# Interface mutations in a minibinder against an HxlR family regulator

The starting design is a 79-residue minibinder that lays its first and third helices against an HxlR family transcriptional regulator from Taibaiella chishuiensis.

Target: MDALYVIGGKWKLPLILSLIQSPKRFNHIQNELQAISPKVLAKELKDLELNEFIRRIEEPGSPKTIVYHATAHSLSLKNVLYELGVWGGRHREVIKKSISRPL

Starting design: SREFAVEFVFRQFKFLMEVAKGKASKSEVREQLELVEETLEEVKEEREKAKKEGEDTKILDKMIFLLILLEEYFRSVLQ

Backbone model:
């Protein structure tokens, strides 16, 4: 939990939430988030990797591709949201849809 | 209510992603920040009541954590 307190600014939290939803390539992330420049995105992703919120993985292929993944560190945020939904005592479609949808 | 607070927090994380996707105005962010601030104070009061009654506060602590994250994010967008 404590590591999530250092994810400030307008890009770090959305980036973590996006990668919790699914692993993505750089261009996919950039197209999803409006107005982030490639230079800023590269810097934010590097910072998140250095703080162990995400990892860069080279996937085999021709050509080789780089895919960004959320780490177990970042997936704890998803677990906190899930626990909150359980505590609320609701199993209705709205809550289940909110938890299962990408944030 | 408990149902209201849970739904509110989930709606705020959904709205946060809309902000990051460029689908929200600063006016809308300011409005939601005010609601987050109000909800945070209400949950803190509920936590103090739970402490006085000897009740477990872990879920309220988690809700406060999430609301603080939302508060910090929305403030950073408005800077």
């Amino acid at each position: 939990m404590d590591a999530l307190y250092v994810i400030g600014g307008k890009w770090k939290l959305p980036l973590i939430l996006s990668l919790i939803q699914s692993p993505k390539r750089f261009n996919h992330i950039q197209n999803e988030l409006q107005a982030i420049s490639p230079k800023v995105l590269a810097k934010e992703l590097k910072d998140l990797e250095l703080n162990e919120f995400i990892r860069r993985i080279e996937e085999p292929g021709s050509p080789k591709t780089i895919v960004y993944h959320a780490t177990a560190h970042s997936l704890s945020l998803k677990n906190v949201l899930y626990e909150l939904g359980v505590w609320g005592g609701r199993h209705r479609e709205v809550i289940k849809k909110s938890i299962s949808r990408p944030l | 209510s408990r149902e209201f607070a849970v739904e509110f927090v989930f709606r705020q994380f959904k709205f946060l992603m809309e902000v990051a996707k460029g689908k929200a105005s600063k006016s809308e962010v300011r409005e939601q920040l005010e609601l987050v601030e109000e909800t945070l104070e209400e949950v803190k009061e509920e936590r103090e009541k739970a402490k006085k009654e000897g009740e477990d506060t872990k879920i309220l602590d988690k809700m406060i954590f999430l609301l603080i994250l939302l508060e910090e994010y929305f403030r950073s967008v408005l800077q």

Its hydrophobic side chains cover two helical patches on the target: Leu13, Pro14 and Leu17, and Val80, Leu81, Leu84 and Trp87. All structures and outcomes here come from computed predictions, not from measurement.

Each design is made from, and compared with, the best so far, called the working design. Mutated residues are the binder's, and their contact partners are the target's.

## E3D and F10I

In helix 1, Glu3 grazes Arg90, and Phe10 rests on Leu81 and Gly85. With E3D and F10I, the predicted hold on the target is neither firmer nor looser. Asp3 meets His91, perhaps offsetting the sparse contact of the smaller Ile10.

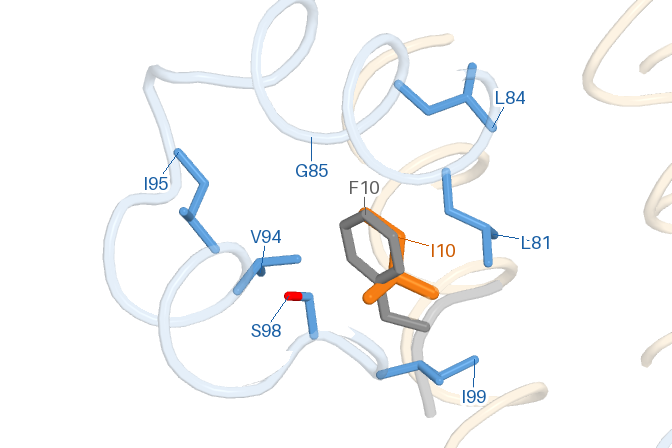
F10I near target Leu81, Leu84 and Gly85, with the old side chain gray, the new orange and the target blue. The close-ups each come from a single predicted structure, whose polar contacts are dashed; the discussion ignores those that don't recur across predictions.

## M63F and E72F

In helix 3, Met63 lies against Leu84 and Trp87, and Glu72 brushes Tyr5. Should M63F and E72F be made, recognition is expected to deteriorate. Phe63 keeps only Leu84, Phe72 reaches Leu4 and Gly8, and the binder shifts, possibly to accommodate the rings.

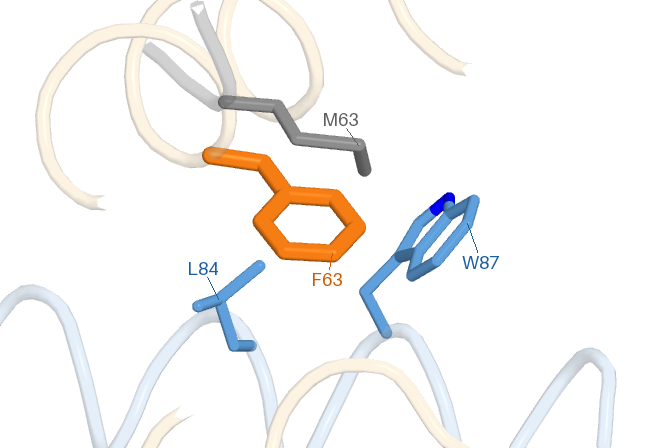
M63F beside target Leu84 and Trp87.

## A20L and G22Y

Ala20 in helix 1 touches Pro14 and shares a backbone hydrogen bond with Gln34, which loop residue Gly22 skims. Swapped in, A20L and G22Y severely impair modelled binding. No reliable placement emerges, and the added bulk may prevent this close backbone approach.

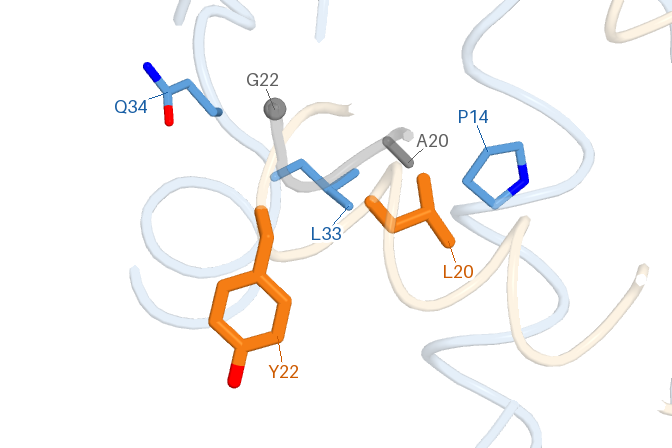
A20L and G22Y laid onto the earlier pose, near target Pro14, Leu33 and Gln34.

## L60Q and L69Q

In helix 3, Leu60 has no steady partner, and Leu69 grazes Leu4, Leu13 and Leu77. Should the binder carry L60Q and L69Q, predicted affinity holds steady. Gln60 stays unengaged, while Gln69 hydrogen-bonds to the backbone of Tyr5 and Ile7, plausibly compensating for its polarity.

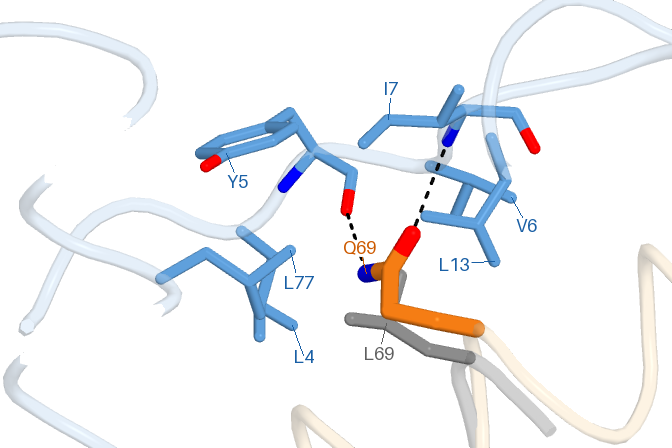
L69Q among target Leu4, Tyr5, Ile7 and Leu13.

## E7S and F10D

Glu7 in helix 1 forms a salt bridge with Arg90, and Phe10 covers Leu81 and Gly85. With E7S and F10D, the computed hold is looser. Neither replacement keeps steady contact and the binder moves, probably because charged aspartate suits this hydrophobic patch poorly.

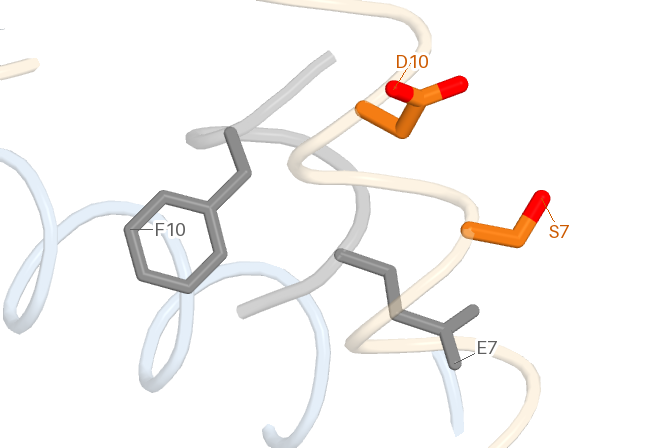
F10D and E7S, with the old binder laid onto the new pose and no target residue close enough to draw.

## E7K and L69M

E7K reverses the charge facing Arg90, and L69M replaces a lightly engaged leucine. Recognition is predicted to continue essentially unaltered. Lys7 has no steady partner and Met69 settles on Leu13, suggesting that the salt bridge is dispensable or its loss offset.

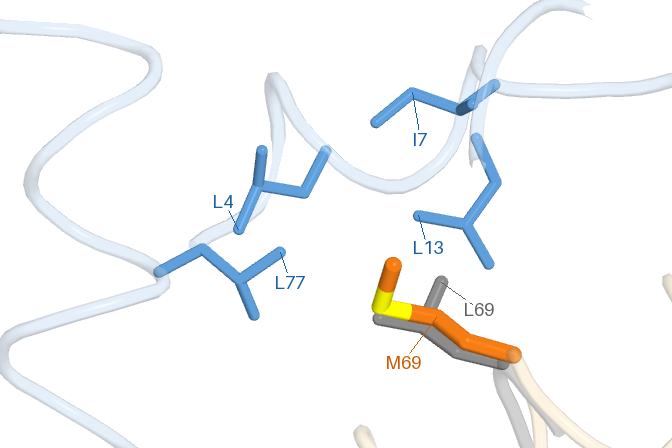
L69M among target Leu4, Ile7, Leu13 and Leu77.

## F13L and M63L

Phe13 in helix 1 spans Leu17 and Leu81, and Met63 spans Leu84 and Trp87. Together, F13L and M63L leave modelled binding about the same. Both leucines make less contact, but a new hydrogen bond from binder Glu3 to target His91 may compensate.

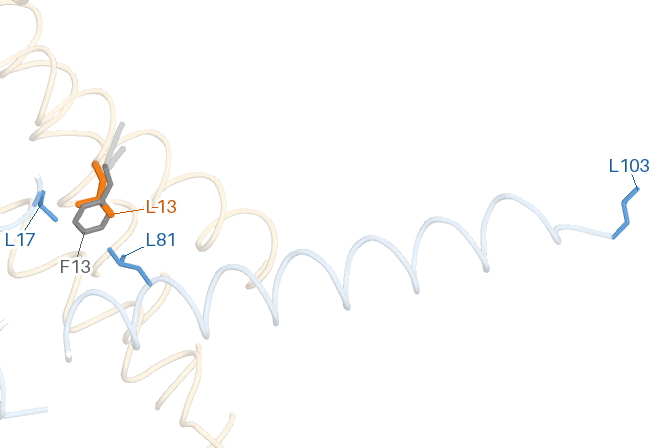
F13L near target Leu17, Leu81 and Leu103.

## M17F and L66M

Met17 in helix 1 contacts Pro14, Leu17 and Leu103, while Leu66 in helix 3 sits on Val80 and Leu81. With M17F and L66M, expected affinity stays level. Phe17 retains only Leu17, whereas flexible Met66 adds Leu77 and Leu84, perhaps an even trade.

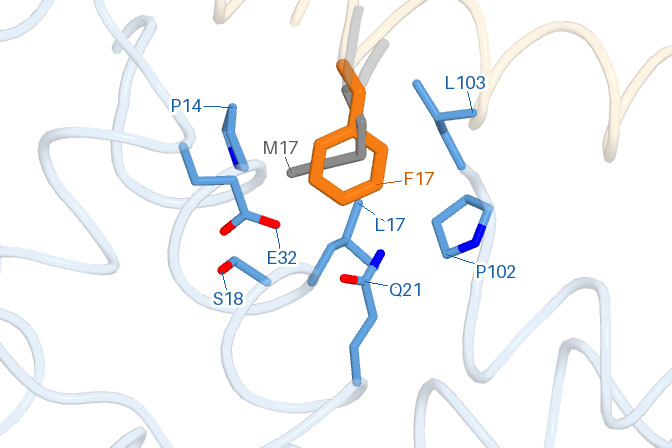
M17F near target Pro14, Leu17 and Leu103.

## L16E and A20Q

Leu16 in helix 1 covers Leu13 and Pro14, and Ala20 adjoins Pro14 and Gln34. Judged against the working design, the predicted hold with L16E and A20Q is far looser. The complex cannot be modelled confidently; buried charge and crowding are both plausible causes.

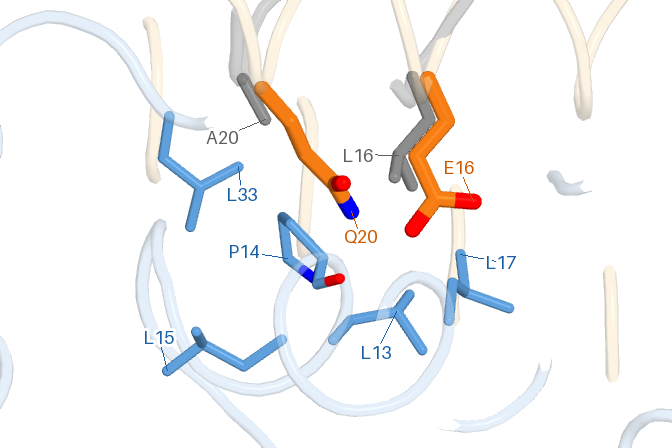
L16E and A20Q laid onto the earlier pose, near target Leu13, Pro14, Leu17 and Leu33.

## E3I and L66W

Glu3 skims Arg90, and Leu66 presses on Val80 and Leu81. Should E3I and L66W be made, computed recognition deteriorates sharply. Ile3 lacks steady contact, and Trp66 lies on Leu81 and Leu84 in a shifted pose, suggesting that its ring is too large.

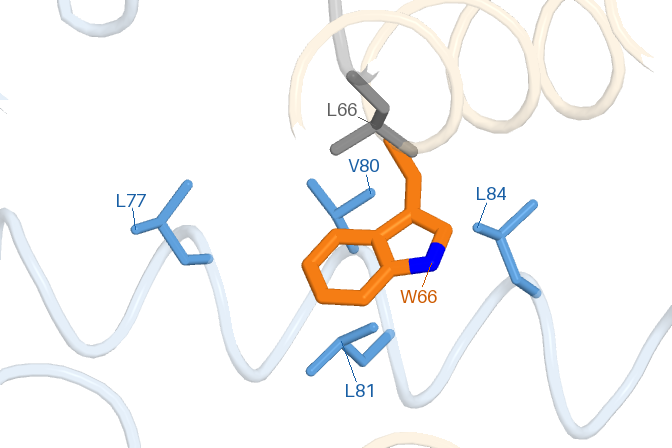
L66W among target Leu77, Val80, Leu81 and Leu84.

## R2L and F10L

Arg2 in helix 1 leans on Trp87 and Gly88, and Phe10 on Leu81 and Gly85. Swapped in, R2L and F10L boost predicted binding, and this becomes the working design. Leu2 meets Trp87, Leu10 meets Leu84, and binder Glu3 gains a hydrogen bond to His91. Leucines may fit this nonpolar surface better, though neither mutation is tested alone.

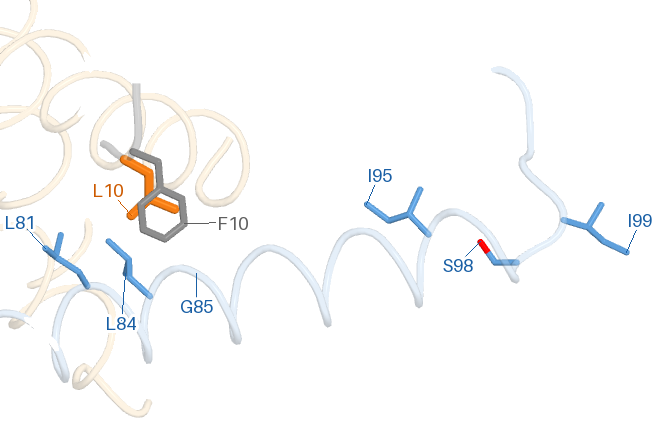
F10L near target Leu81, Leu84 and Gly85.

## K21F and L66E

Lys21 in helix 1 lies against Glu32, and Leu66 against Val80 and Leu81. Should the binder carry K21F and L66E, predicted affinity falls steeply. No dependable pose results. Burying glutamate is probably costly, as may be losing lysine beside an acidic residue.

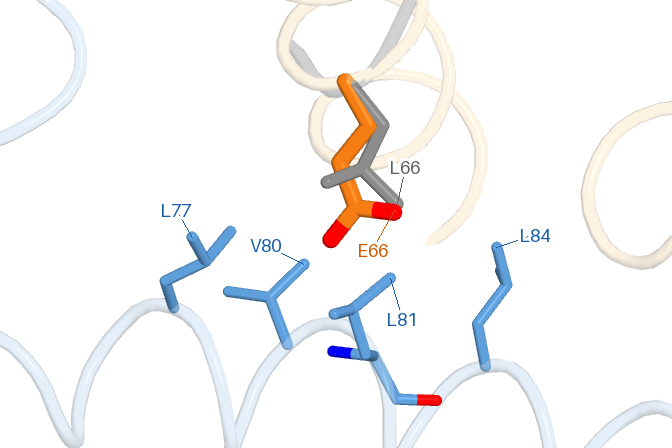
L66E laid onto the earlier pose, among target Leu77, Val80, Leu81 and Leu84.

## V6I and L10T

In helix 1, Val6 touches Leu84 and Trp87, and Leu10 shares Leu84. With V6I and L10T, the modelled hold is looser. Ile6 keeps only Leu84, Thr10 disengages, and binder Leu2 loses Trp87, so reduced hydrophobic cover is a likely cause.

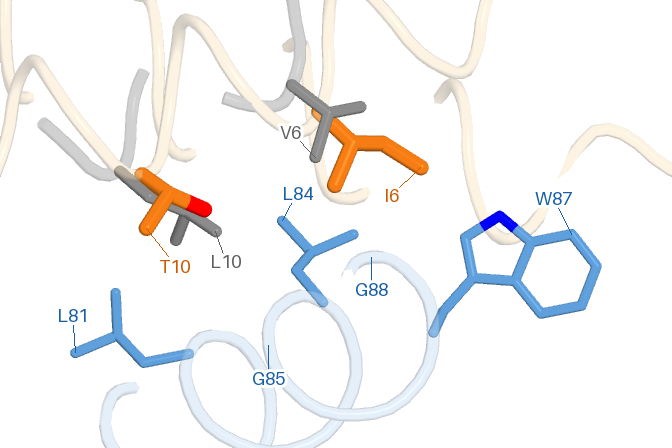
V6I and L10T near target Leu81, Leu84 and Trp87.

## E3N and L66I

Glu3 hydrogen-bonds to His91, and Leu66 covers Val80 and Leu81. Should E3N and L66I be made, recognition is expected to deteriorate greatly. The binder shifts, Asn3 merely brushes Gly88 and Gly89, and Ile66 keeps only Val80. Both the lost hydrogen bond and isoleucine's branching near the backbone may contribute.

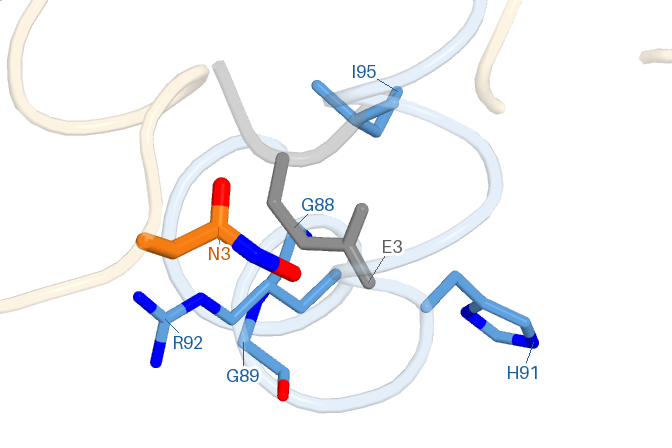
E3N near target Gly88, Gly89 and His91, with the old binder laid onto the new pose.

## L2Y and L16F

Leu2 rests on Trp87, and Leu16 on Leu13 and Pro14. Introduced together, L2Y and L16F strongly impair computed binding. The placement is too uncertain for contacts to explain this, although either ring could crowd its site.

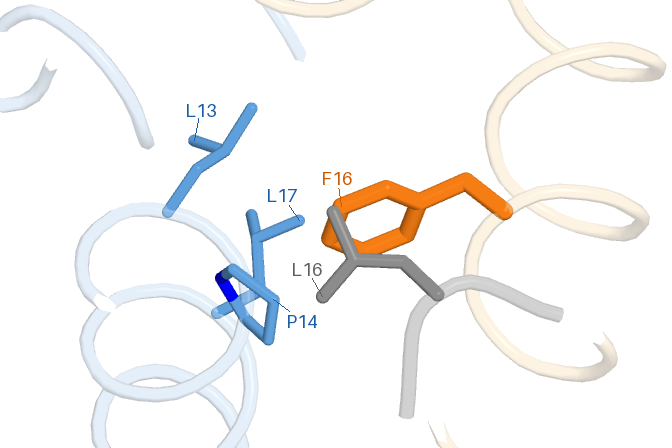
L16F beside target Leu13, Pro14 and Leu17.

## I59M and V77E

In helix 3, Ile59 contacts Leu84 and Trp87, and Val77 grazes Lys10. Should the binder carry I59M and V77E, predicted affinity falls. Met59 adds Glu83, and Glu77 forms a salt bridge with Lys10. These gains may be outweighed as binder Glu3, Leu10 and Lys62 lose contacts with His91, Leu84 and Glu83, respectively.

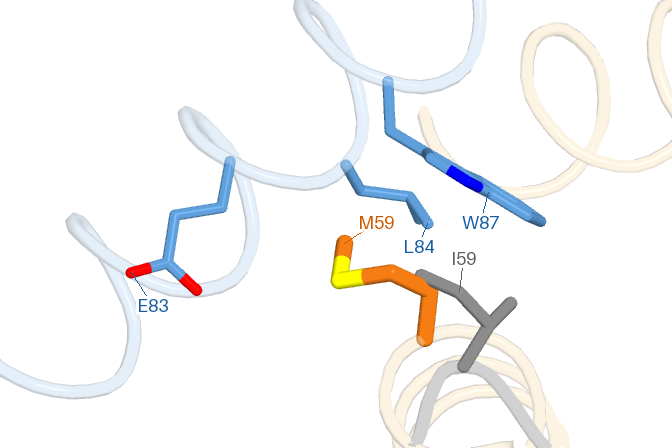
I59M beside target Glu83, Leu84 and Trp87.

## L16V and Y73H

Leu16 covers Leu13 and Pro14, while Tyr73 in helix 3 lies on Lys10 and Pro14. With L16V and Y73H, the predicted hold is firmer, and both are kept. Val16 adds Leu17, and His73 adds Leu13 and a hydrogen bond to the Gly9 backbone. The smaller side chains may seat more closely, but their contributions cannot be separated.

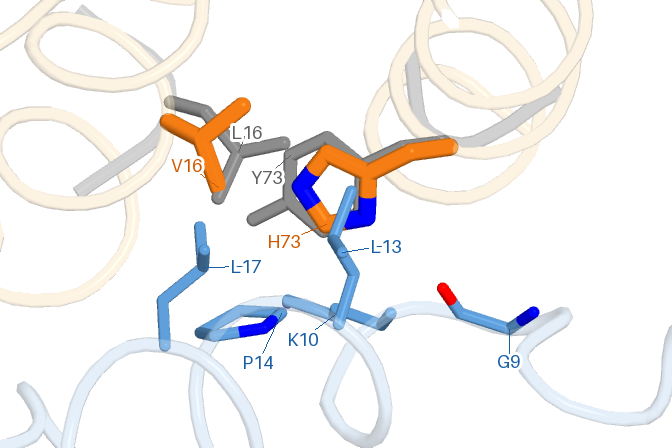
Y73H and L16V among target Gly9, Lys10, Leu13, Pro14 and Leu17.

## R2L, F10L, L16V and Y73H together

The best design overall carries these four mutations. Its interface is modelled with confidence, and it is predicted to bind better than the starting design.

Final design: SLEFAVEFVLRQFKFVMEVAKGKASKSEVREQLELVEETLEEVKEEREKAKKEGEDTKILDKMIFLLILLEEHFRSVLQ

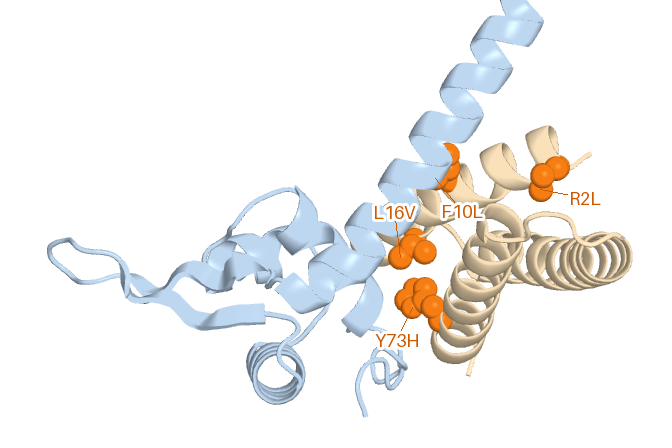
The final complex, with the target pale blue, the binder pale orange and the side chains from R2L, F10L, L16V and Y73H as orange spheres.

The predictions favor a hydrophobic face of mostly moderate-sized side chains. Binder Leu2, Val6, Leu10, Ile59 and Met63 cover the patch around target Leu84 and Trp87. Position 66 suits leucine or methionine against target Val80 and Leu81. Binder Phe13, Val16 and Met17 cover target Leu13, Pro14 and Leu17, while a small Ala20 appears to let the backbone reach target Gln34. Polar groups fit at the rim, where binder His73 and Ser76 hydrogen-bond to target Gly9, and binder Glu3 to target His91.

Because mutations come in pairs, rules for single positions remain inferences. The predictions disfavor polar or charged residues at binder positions 10, 16 and 66, added bulk at 16 and 20, and tryptophan or isoleucine at 66. They also favor preserving the existing packing over adding a salt bridge at the edge.